The target is a winged helix family transcriptional regulator from Chloroflexota.

Target sequence: MSSTLQRRGLDGAICRGKPVHMRPTEYRLLTYMALNRDRVLSHQELLDKVWGNDGGSLDSLKWHVSALRDKLEIDPKKPDIIVTFPRVGYRYIRS

Starting nanobody, numbered sequentially along the chain: QVKLEESGGGLVQAGRSLRLSCAASEHLSEGYVLGWFRQAPGKERESVAVIIVVIDITSYADSVKGRFTISRDNAKKTLYLQMNSLKPEDTAVYYCAAVNPLRSSKWSWGQGTQVTVSS

Modelled complex:
């Protein structure tokens, strides 16, 4: 069995017979944040890098972060993987 | 766009093991999401196992959990599927798939390798 971070809950969602469904932009956001995990990523940087010219907004970013938390966090209301820095942005925390 | 080629399929008795390999045209770096999928005759293609490389999370379909293991060797540009305790219902064409979400929204697919499990 592959060694992974089992406490993150993603494995459980996929156990319903399908891998966890992530929209292309959700995969893109997750991948960008995780590749840059050691710094706070500003709202503007995330909008530029993930949405580019495709009409991203702070609301779109917020909804995508919420969707990722639902899939990755043990408790999405008390996130410890994707952490908010108020009025600045987010940081992906490697546990 | 990465190119993928599966190998290792064949005819095998129920209860035995088989290991599938997937050769990739480039390194399967942190940016990739990788997977094995399968399609049985008359059925839709279904996911079997997925790795989200950047966060090192793997996941499995309920029907294979505990029996199948997905893994990779980035140095060899190879994705693997170890299939233990095979059952006739595992009979299908198995496909390797990959996407780098920062470069594309579309999965790249191999051409598939047949696995047939006899009772």
């Amino acid at each position: 069995m592959s060694s992974t971070l089992q406490r993150r809950g993603l494995d459980g969602a996929i156990c319903r017979g399908k891998p966890v469904h992530m929209r292309p932009t959700e995969y893109r956001l997750l991948t960008y944040m995780a590749l840059n995990r050691d710094r706070v990523l500003s709202h503007q940087e995330l909008l530029d890098k993930v949405w580019g010219n495709d009409g991203g907004s702070l609301d779109s970013l917020k909804w995508h972060v919420s969707a990722l938390r639902d899939k990755l966090e043990i408790d999405p209301k008390k996130p410890d993987i994707i952490v908010t820095f108020p009025r600045v942005g987010y940081r992906y925390i490697r546990s | 766009q990465v190119k993928l080629e599966e190998s290792g399929g064949g005819l095998v008795q129920a209860g035995r093991s088989l290991r599938l390999s997937c050769a990739a045209s480039e390194h399967l770096s942190e940016g990739y999401v990788l997977g094995w999928f399968r399609q049985a005759p008359g059925k839709e293609r279904e996911s079997v196992a997925v790795i989200i490389v950047v966060i090192d999370i793997t996941s499995y379909a309920d029907s294979v959990k505990g029996r199948f293991t997905i893994s990779r060797d980035n140095a060899k540009k190879t994705l693997y599927l170890q299939m233990n305790s095979l059952k006739p219902e595992d009979t299908a064409v198995y496909y390797c798939a990959a996407v780098n979400p920062l470069r594309s929204s579309k999965w790249s697919w191999g051409q598939g390798t047949q696995v047939t499990v006899s009772s």

All structures and binding effects here come from computation, not measurement.

Q: Is the I57W, P101Q, S105Y candidate predicted to strengthen or weaken binding relative to the starting design, our first template?

A: Predicted to weaken it greatly. In the template, I57 (CDR2) meets target L10, while in CDR3 P101 meets target Y27 and R28, and S105 meets target P24. The larger replacements may crowd these sites, but no reliable complex emerges to single one out.

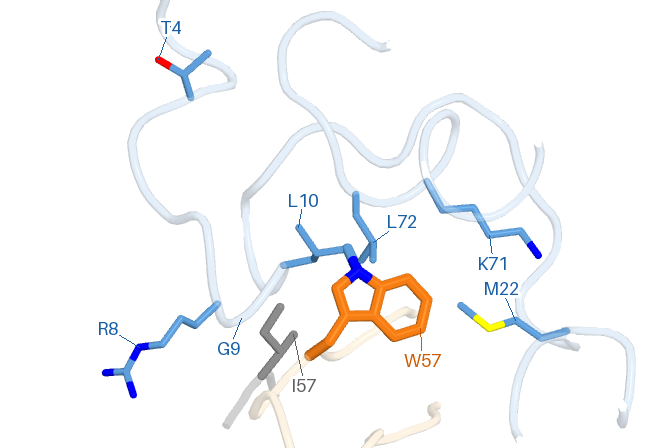
I57W near target L10, M22 and L72, with the old side chain gray, the new one orange and target residues blue. These views use one predicted model apiece and draw its polar contacts as dashes; the text goes by what most predictions agree on, which may be fewer bonds.

Q: Does the V54A, D56R, P101Q candidate lose predicted affinity?

A: Yes, much is lost, and its placement is uncertain. The edits shorten V54, which lies against target A34 and L35, reverse the charge at CDR2 position 56, and again remove the proline. P101Q is a suspect, though not isolated.

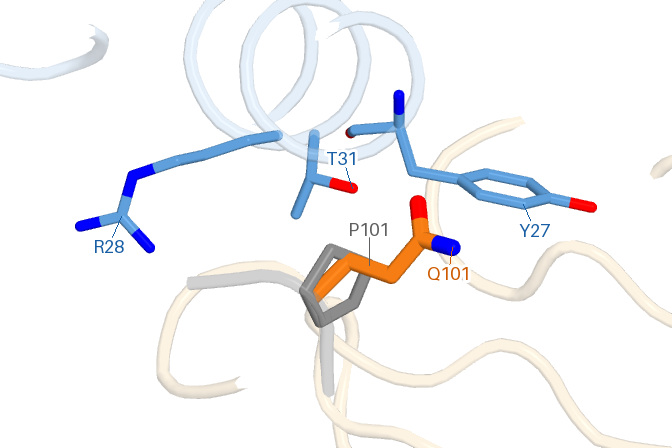
P101Q laid onto the earlier pose, with target Y27, R28 and T31.

Q: Is the V54A, I57M, T58K candidate expected to bind worse?

A: No, better. A54 gives up valine's nonpolar contacts but keeps the backbone hydrogen bond to target R37. Flexible M57 reaches target V20 as well as L10, and binder S59 settles against target P19. T58 grazed target D11, whereas K58 has no lasting partner. Credit cannot be divided, and all three edits enter the template.

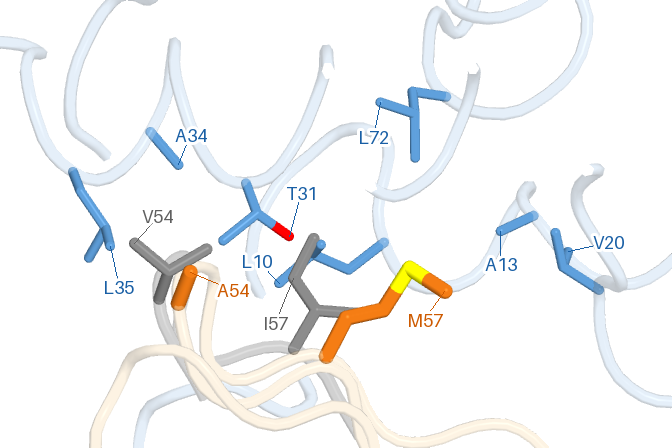
I57M and V54A, with target L10, V20, A34 and L35.

Q: Should the D56G candidate be considered a predicted downgrade?

A: No, essentially a lateral move. D56 touches target T4 and makes a backbone hydrogen bond there, while glycine only brushes target G9 and L10. Binder M57 loses target L10 and binder K65 gains target I14, so the changes may offset each other. The template stays.

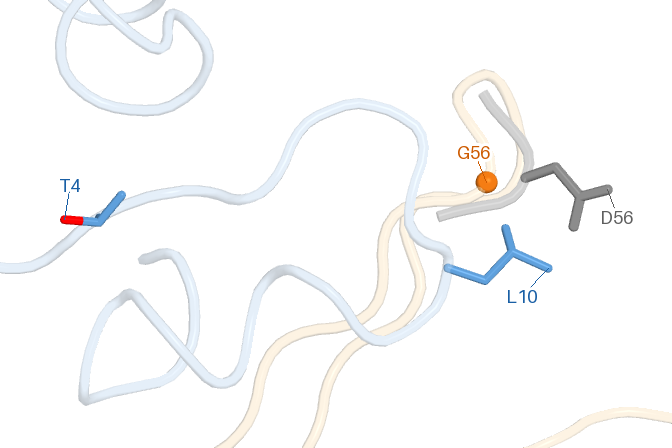
D56G, with target T4 and L10.

Q: If the S59I, L102N, S105F candidate were made, would its modelled grip loosen?

A: Yes, sharply, leaving no dependable binding arrangement. L102 (CDR3) rests against target R28, T31 and Y32, where polar asparagine may be a poor substitute. The serines near target P19 and P24 also become bulkier, so the cause is unresolved.

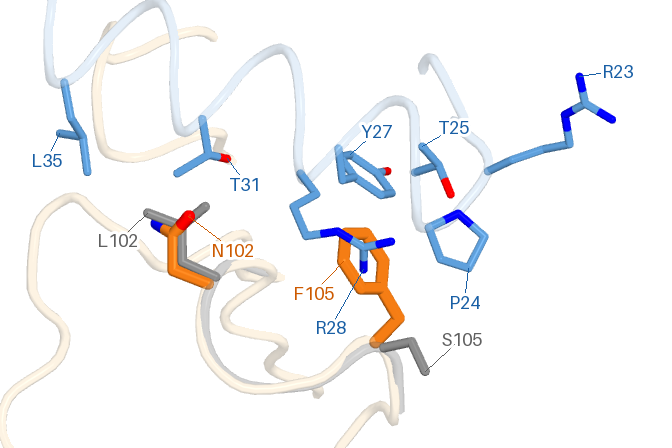
L102N and S105F laid onto the earlier pose, with target P24, R28 and T31.

Q: Is the I55N candidate predicted to strengthen or weaken binding?

A: Predicted to weaken it greatly, with no trustworthy complex. I55 (CDR2) nestles against target L30 and Y92. Asparagine is similar in size but polar, suggesting that this patch needs a hydrophobic partner.

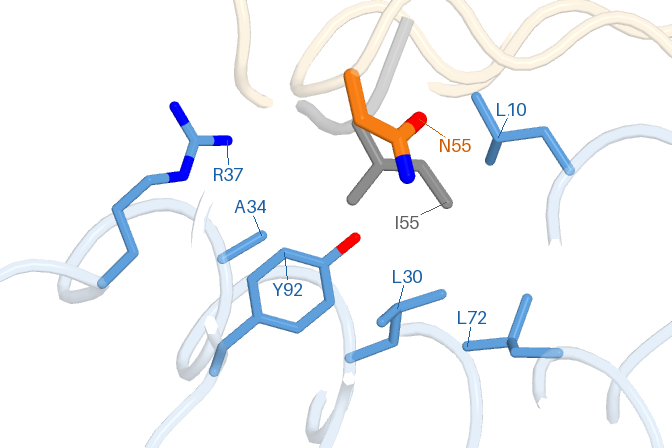
I55N laid onto the earlier pose, with target L30 and Y92.

Q: Does the V50T, I52S, K58Y candidate lose predicted affinity?

A: Yes, affinity is lost, and the nanobody docks differently. In CDR2, V50 meets target P19 and I52 meets target M22, Y27 and L30. Their polar replacements merely skim target G9 and Y27, respectively. Y58 gains contact and a backbone hydrogen bond with target I14, apparently too little compensation.

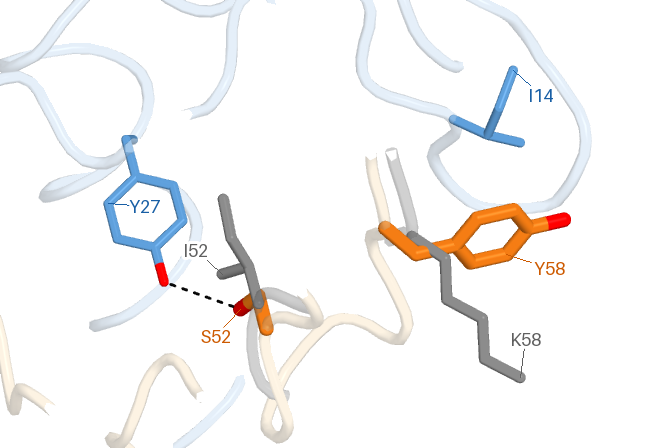
I52S and K58Y, with target I14 and Y27 and the old binder laid onto the new pose.

Q: Is the V50Y candidate expected to bind worse?

A: Yes, far worse. Tyrosine trades target P19 for L10 and I14, hydrogen bonding to the L10 backbone. The nanobody shifts, pulling its M57 off target L10 and V20 and its S59 off target P19. The ring is probably too large for the original fit.

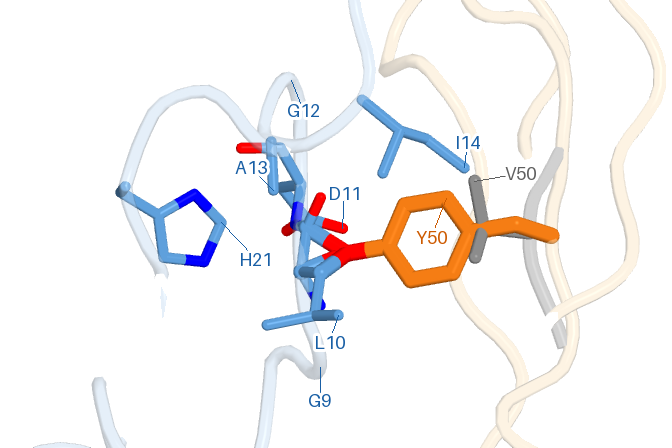
V50Y, with target L10 and I14 and the old binder laid onto the shifted pose.

Q: Does the P101Y candidate count as a predicted downgrade?

A: Yes, a large one, and its position becomes unclear. Proline fits against target Y27 and R28 while restricting the CDR3 backbone. Tyrosine may sacrifice both compactness and rigidity, a reading consistent with the P101Q candidates.

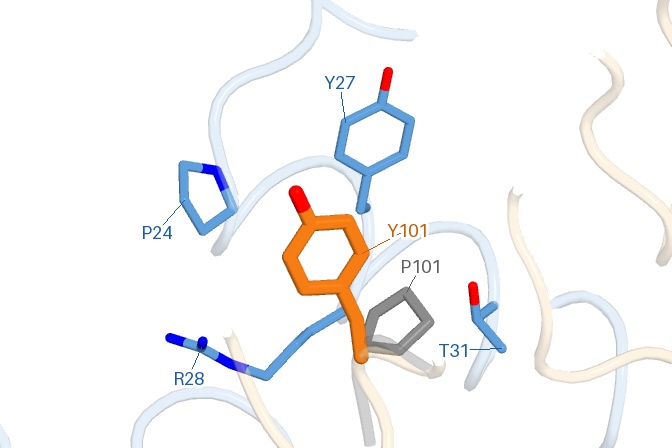
P101Y, with target Y27, R28 and T31.

Q: Would the I52T, M57T, S105G candidate lose its modelled grip?

A: Yes, its grip would loosen severely, with no convincing placement. Short, polar threonines probably cover less of the target's M22, Y27, L30, L10 and V20 than isoleucine and methionine do. S105 only grazes target P24, though S105G cannot be cleared.

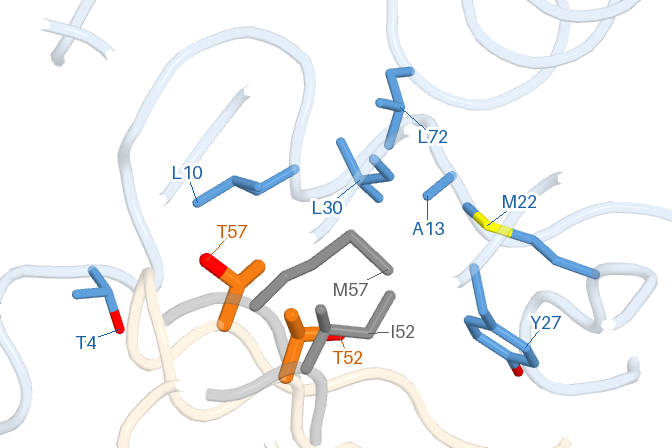
M57T and I52T laid onto the earlier pose, with target L10, M22, Y27 and L30.

Q: Is the L102F candidate predicted to strengthen or weaken binding?

A: Predicted to weaken it greatly, and the complex is poorly defined. Phenylalanine is hydrophobic like leucine but larger and flatter, so the site along target R28, T31 and Y32 seems to demand the right shape too.

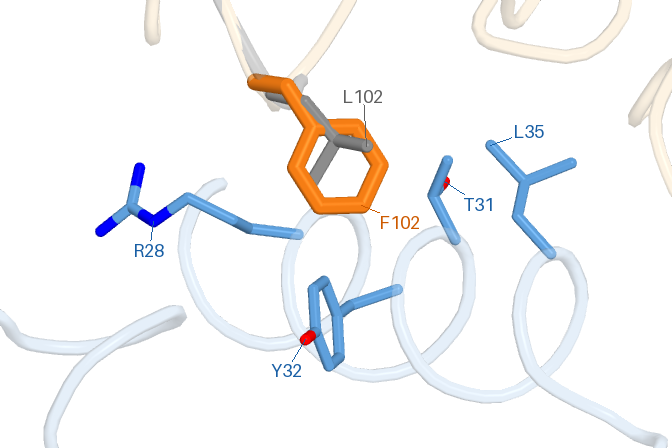
L102F laid onto the earlier pose, with target R28, T31 and Y32.

Q: Does the M57R candidate lose predicted affinity?

A: Yes, affinity is lost. The nanobody shifts, and methionine's contacts with target L10 and V20 give way to glancing ones with target K71, L72 and I81. A charged tip likely suits this mostly nonpolar area poorly.

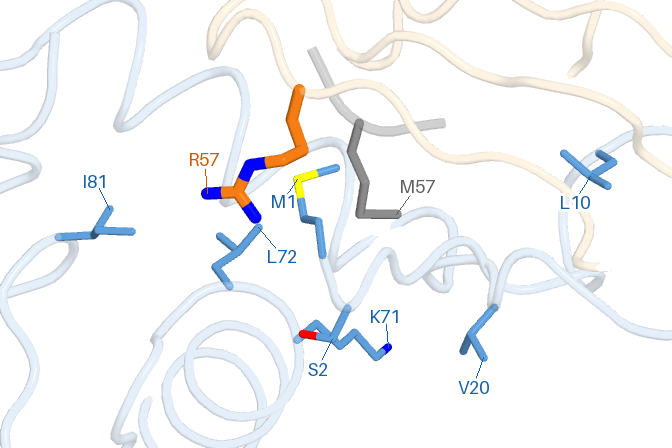
M57R, with target L10, V20, K71 and L72.

Q: Is the I55S candidate expected to bind worse?

A: Yes, worse. Serine scarcely reaches target L30, A34 and Y92, and the nanobody shifts. Its M57 swaps target L10 and V20 for M22, its S59 leaves target P19, and its P101 gains target T31. As with asparagine, lost hydrophobic contact is the likely cause, although the penalty is smaller.

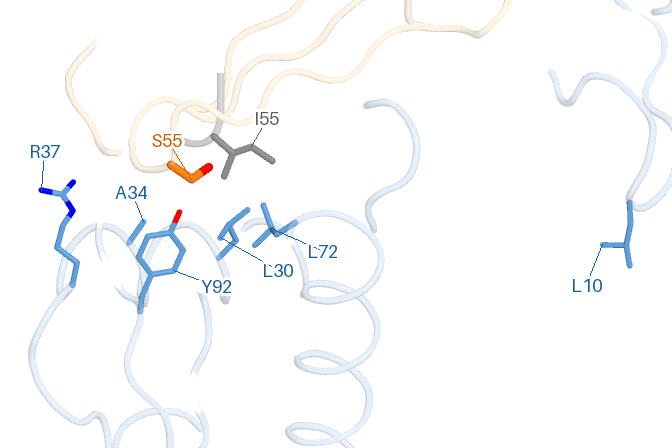
I55S, with target L30, A34 and Y92.

Q: Should the E30D, P101H, L102W candidate be considered a predicted downgrade?

A: Yes, a steep one, without a credible docked structure. E30D shortens a CDR1 side chain lying against target L35. The other edits put larger rings beside target Y27, R28, T31 and Y32, echoing P101Y and L102F, though their shares are unknown.

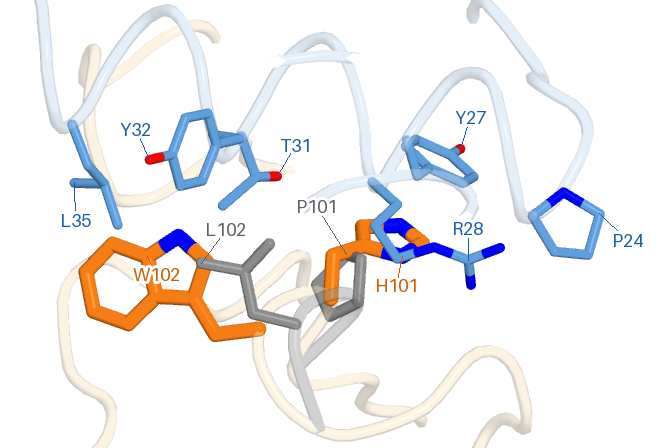
L102W and P101H laid onto the earlier pose, with target Y27, R28, T31 and Y32.

Q: If the V33I, K58R, S105R candidate were made, would its modelled grip loosen?

A: Yes, it would loosen. I33 (CDR1) keeps valine's contact with target Y27, R58 brushes target I14, and binder P101 gains target T31. Where serine grazed target P24, R105 forms a salt bridge with target D54 but also approaches target R28. Repulsion between the arginines may outweigh the gains.

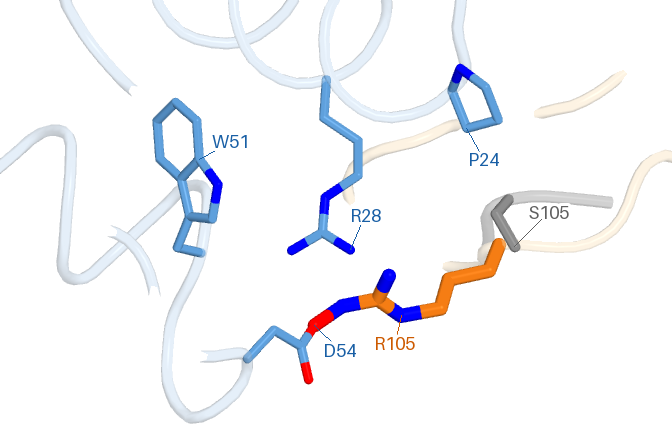
S105R, with target P24, R28 and D54.

Q: Is the G31A, D56H, K58T candidate predicted to strengthen or weaken binding?

A: Predicted to strengthen it. A31 (CDR1) skims target T31 and L35 just as glycine did, H56 loses aspartate's contact with target T4, and position 58 remains unengaged. The contacts do not explain the gain. All three edits are carried forward.

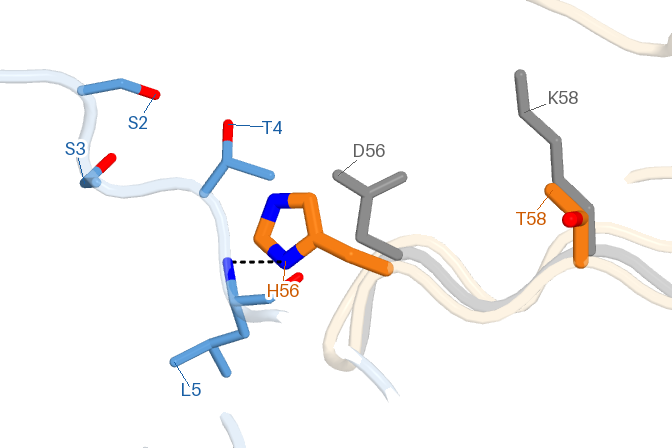
D56H and K58T, with target S3, T4 and L5.

Q: Does the E30M, A31V, I52Y candidate lose predicted affinity?

A: Yes, a great deal, and no clear binding mode remains. Both CDR1 edits lie near target L35, while tyrosine may overfill the space I52 occupies among target M22, Y27 and L30. Any of the three could be responsible.

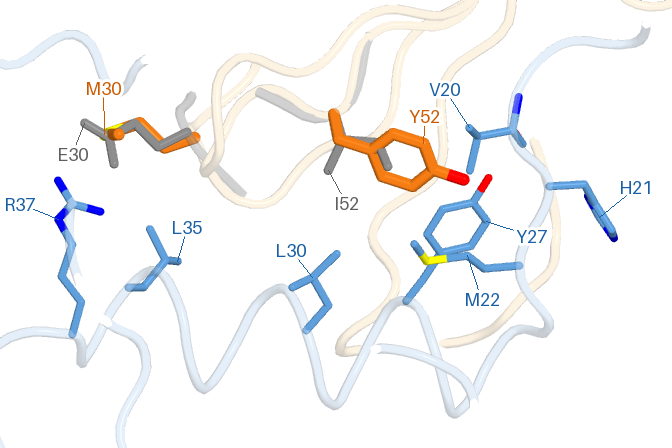
I52Y and E30M laid onto the earlier pose, with target M22, Y27, L30 and L35.

Q: Is the T58K candidate expected to bind worse?

A: No, better, and lysine returns to the template. Neither side chain holds a steady contact with the target, so the reason is unclear. The result suggests that the preceding gain came from G31A, D56H or both.

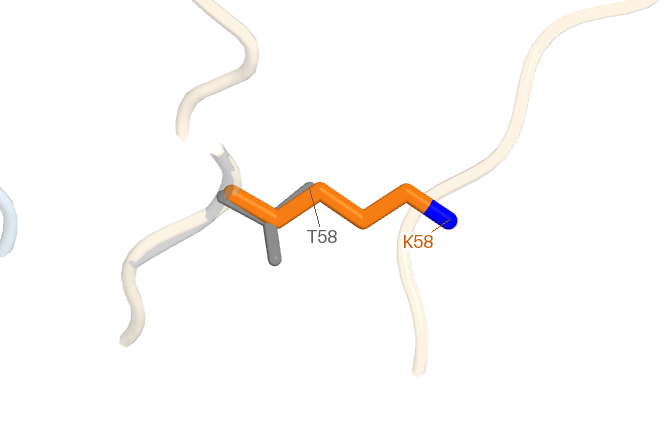
T58K, with no target residue close enough to be drawn.

Q: Does the I55V, S59K, S104I candidate count as a predicted downgrade?

A: Yes, a large one, with no reliable placement. Valine shortens the side chain against target L30 and Y92. Lysine removes the S59 hydroxyl, which hydrogen bonds to the target's V20 backbone beside P19. Isoleucine adds bulk in CDR3 near target R28. These effects cannot be separated.

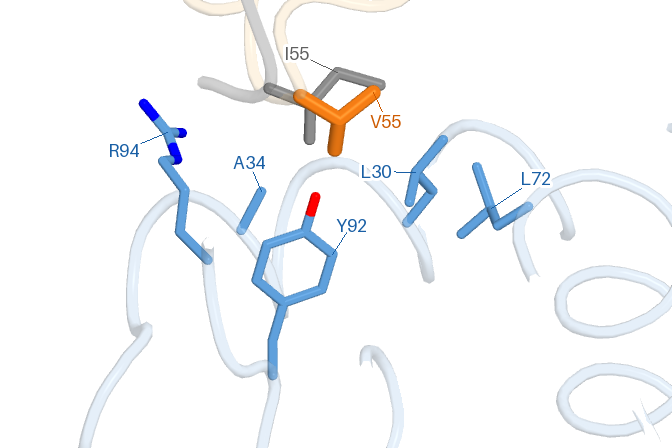
I55V, with target L30, A34 and Y92.

The best design carries G31A, V54A, D56H, I57M and T58K. It is predicted to bind far better than the start, with a confidently modelled interface.

Final sequence: QVKLEESGGGLVQAGRSLRLSCAASEHLSEAYVLGWFRQAPGKERESVAVIIVAIHMKSYADSVKGRFTISRDNAKKTLYLQMNSLKPEDTAVYYCAAVNPLRSSKWSWGQGTQVTVSS

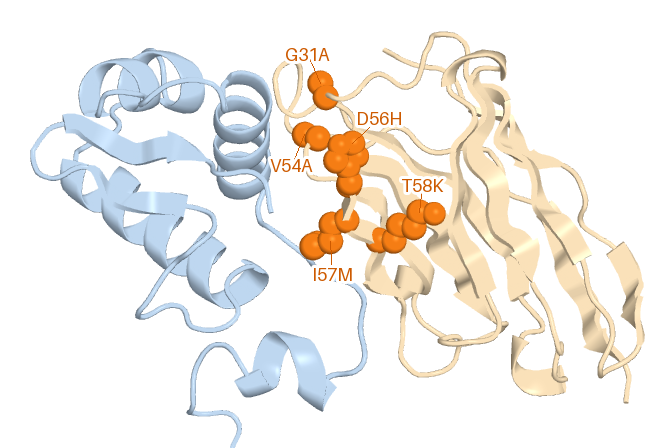
The whole final complex, with the target pale blue, the binder pale orange and side chains that differ from the start as orange spheres.

The predictions favor medium-sized hydrophobic side chains in CDR2: V50 at target P19, I52 at target M22, Y27 and L30, I55 at target L30 and Y92, and M57, finally at target V20 and L72. Small residues complete this surface, with A54 hydrogen bonding through its backbone to target R37 and S59 bonding to the target's V20 backbone. In CDR3, they favor compact P101 and aliphatic L102 along the target helix bearing Y27, R28, T31 and Y32. Binder V33 and W107 also meet target Y27, and framework S47 and D62 reach target P19 and G17. K58 is preferred to threonine despite lacking a steady contact.

The predictions disfavor aromatic rings at binder positions 50, 101 and 102, polar residues at 55 and arginine at 57. Combined edits argue more tentatively against polar or oversized residues at 52 and positive charge near target R28. Overall, they favor preserving the snug nonpolar fit over adding bulk to reach new contacts.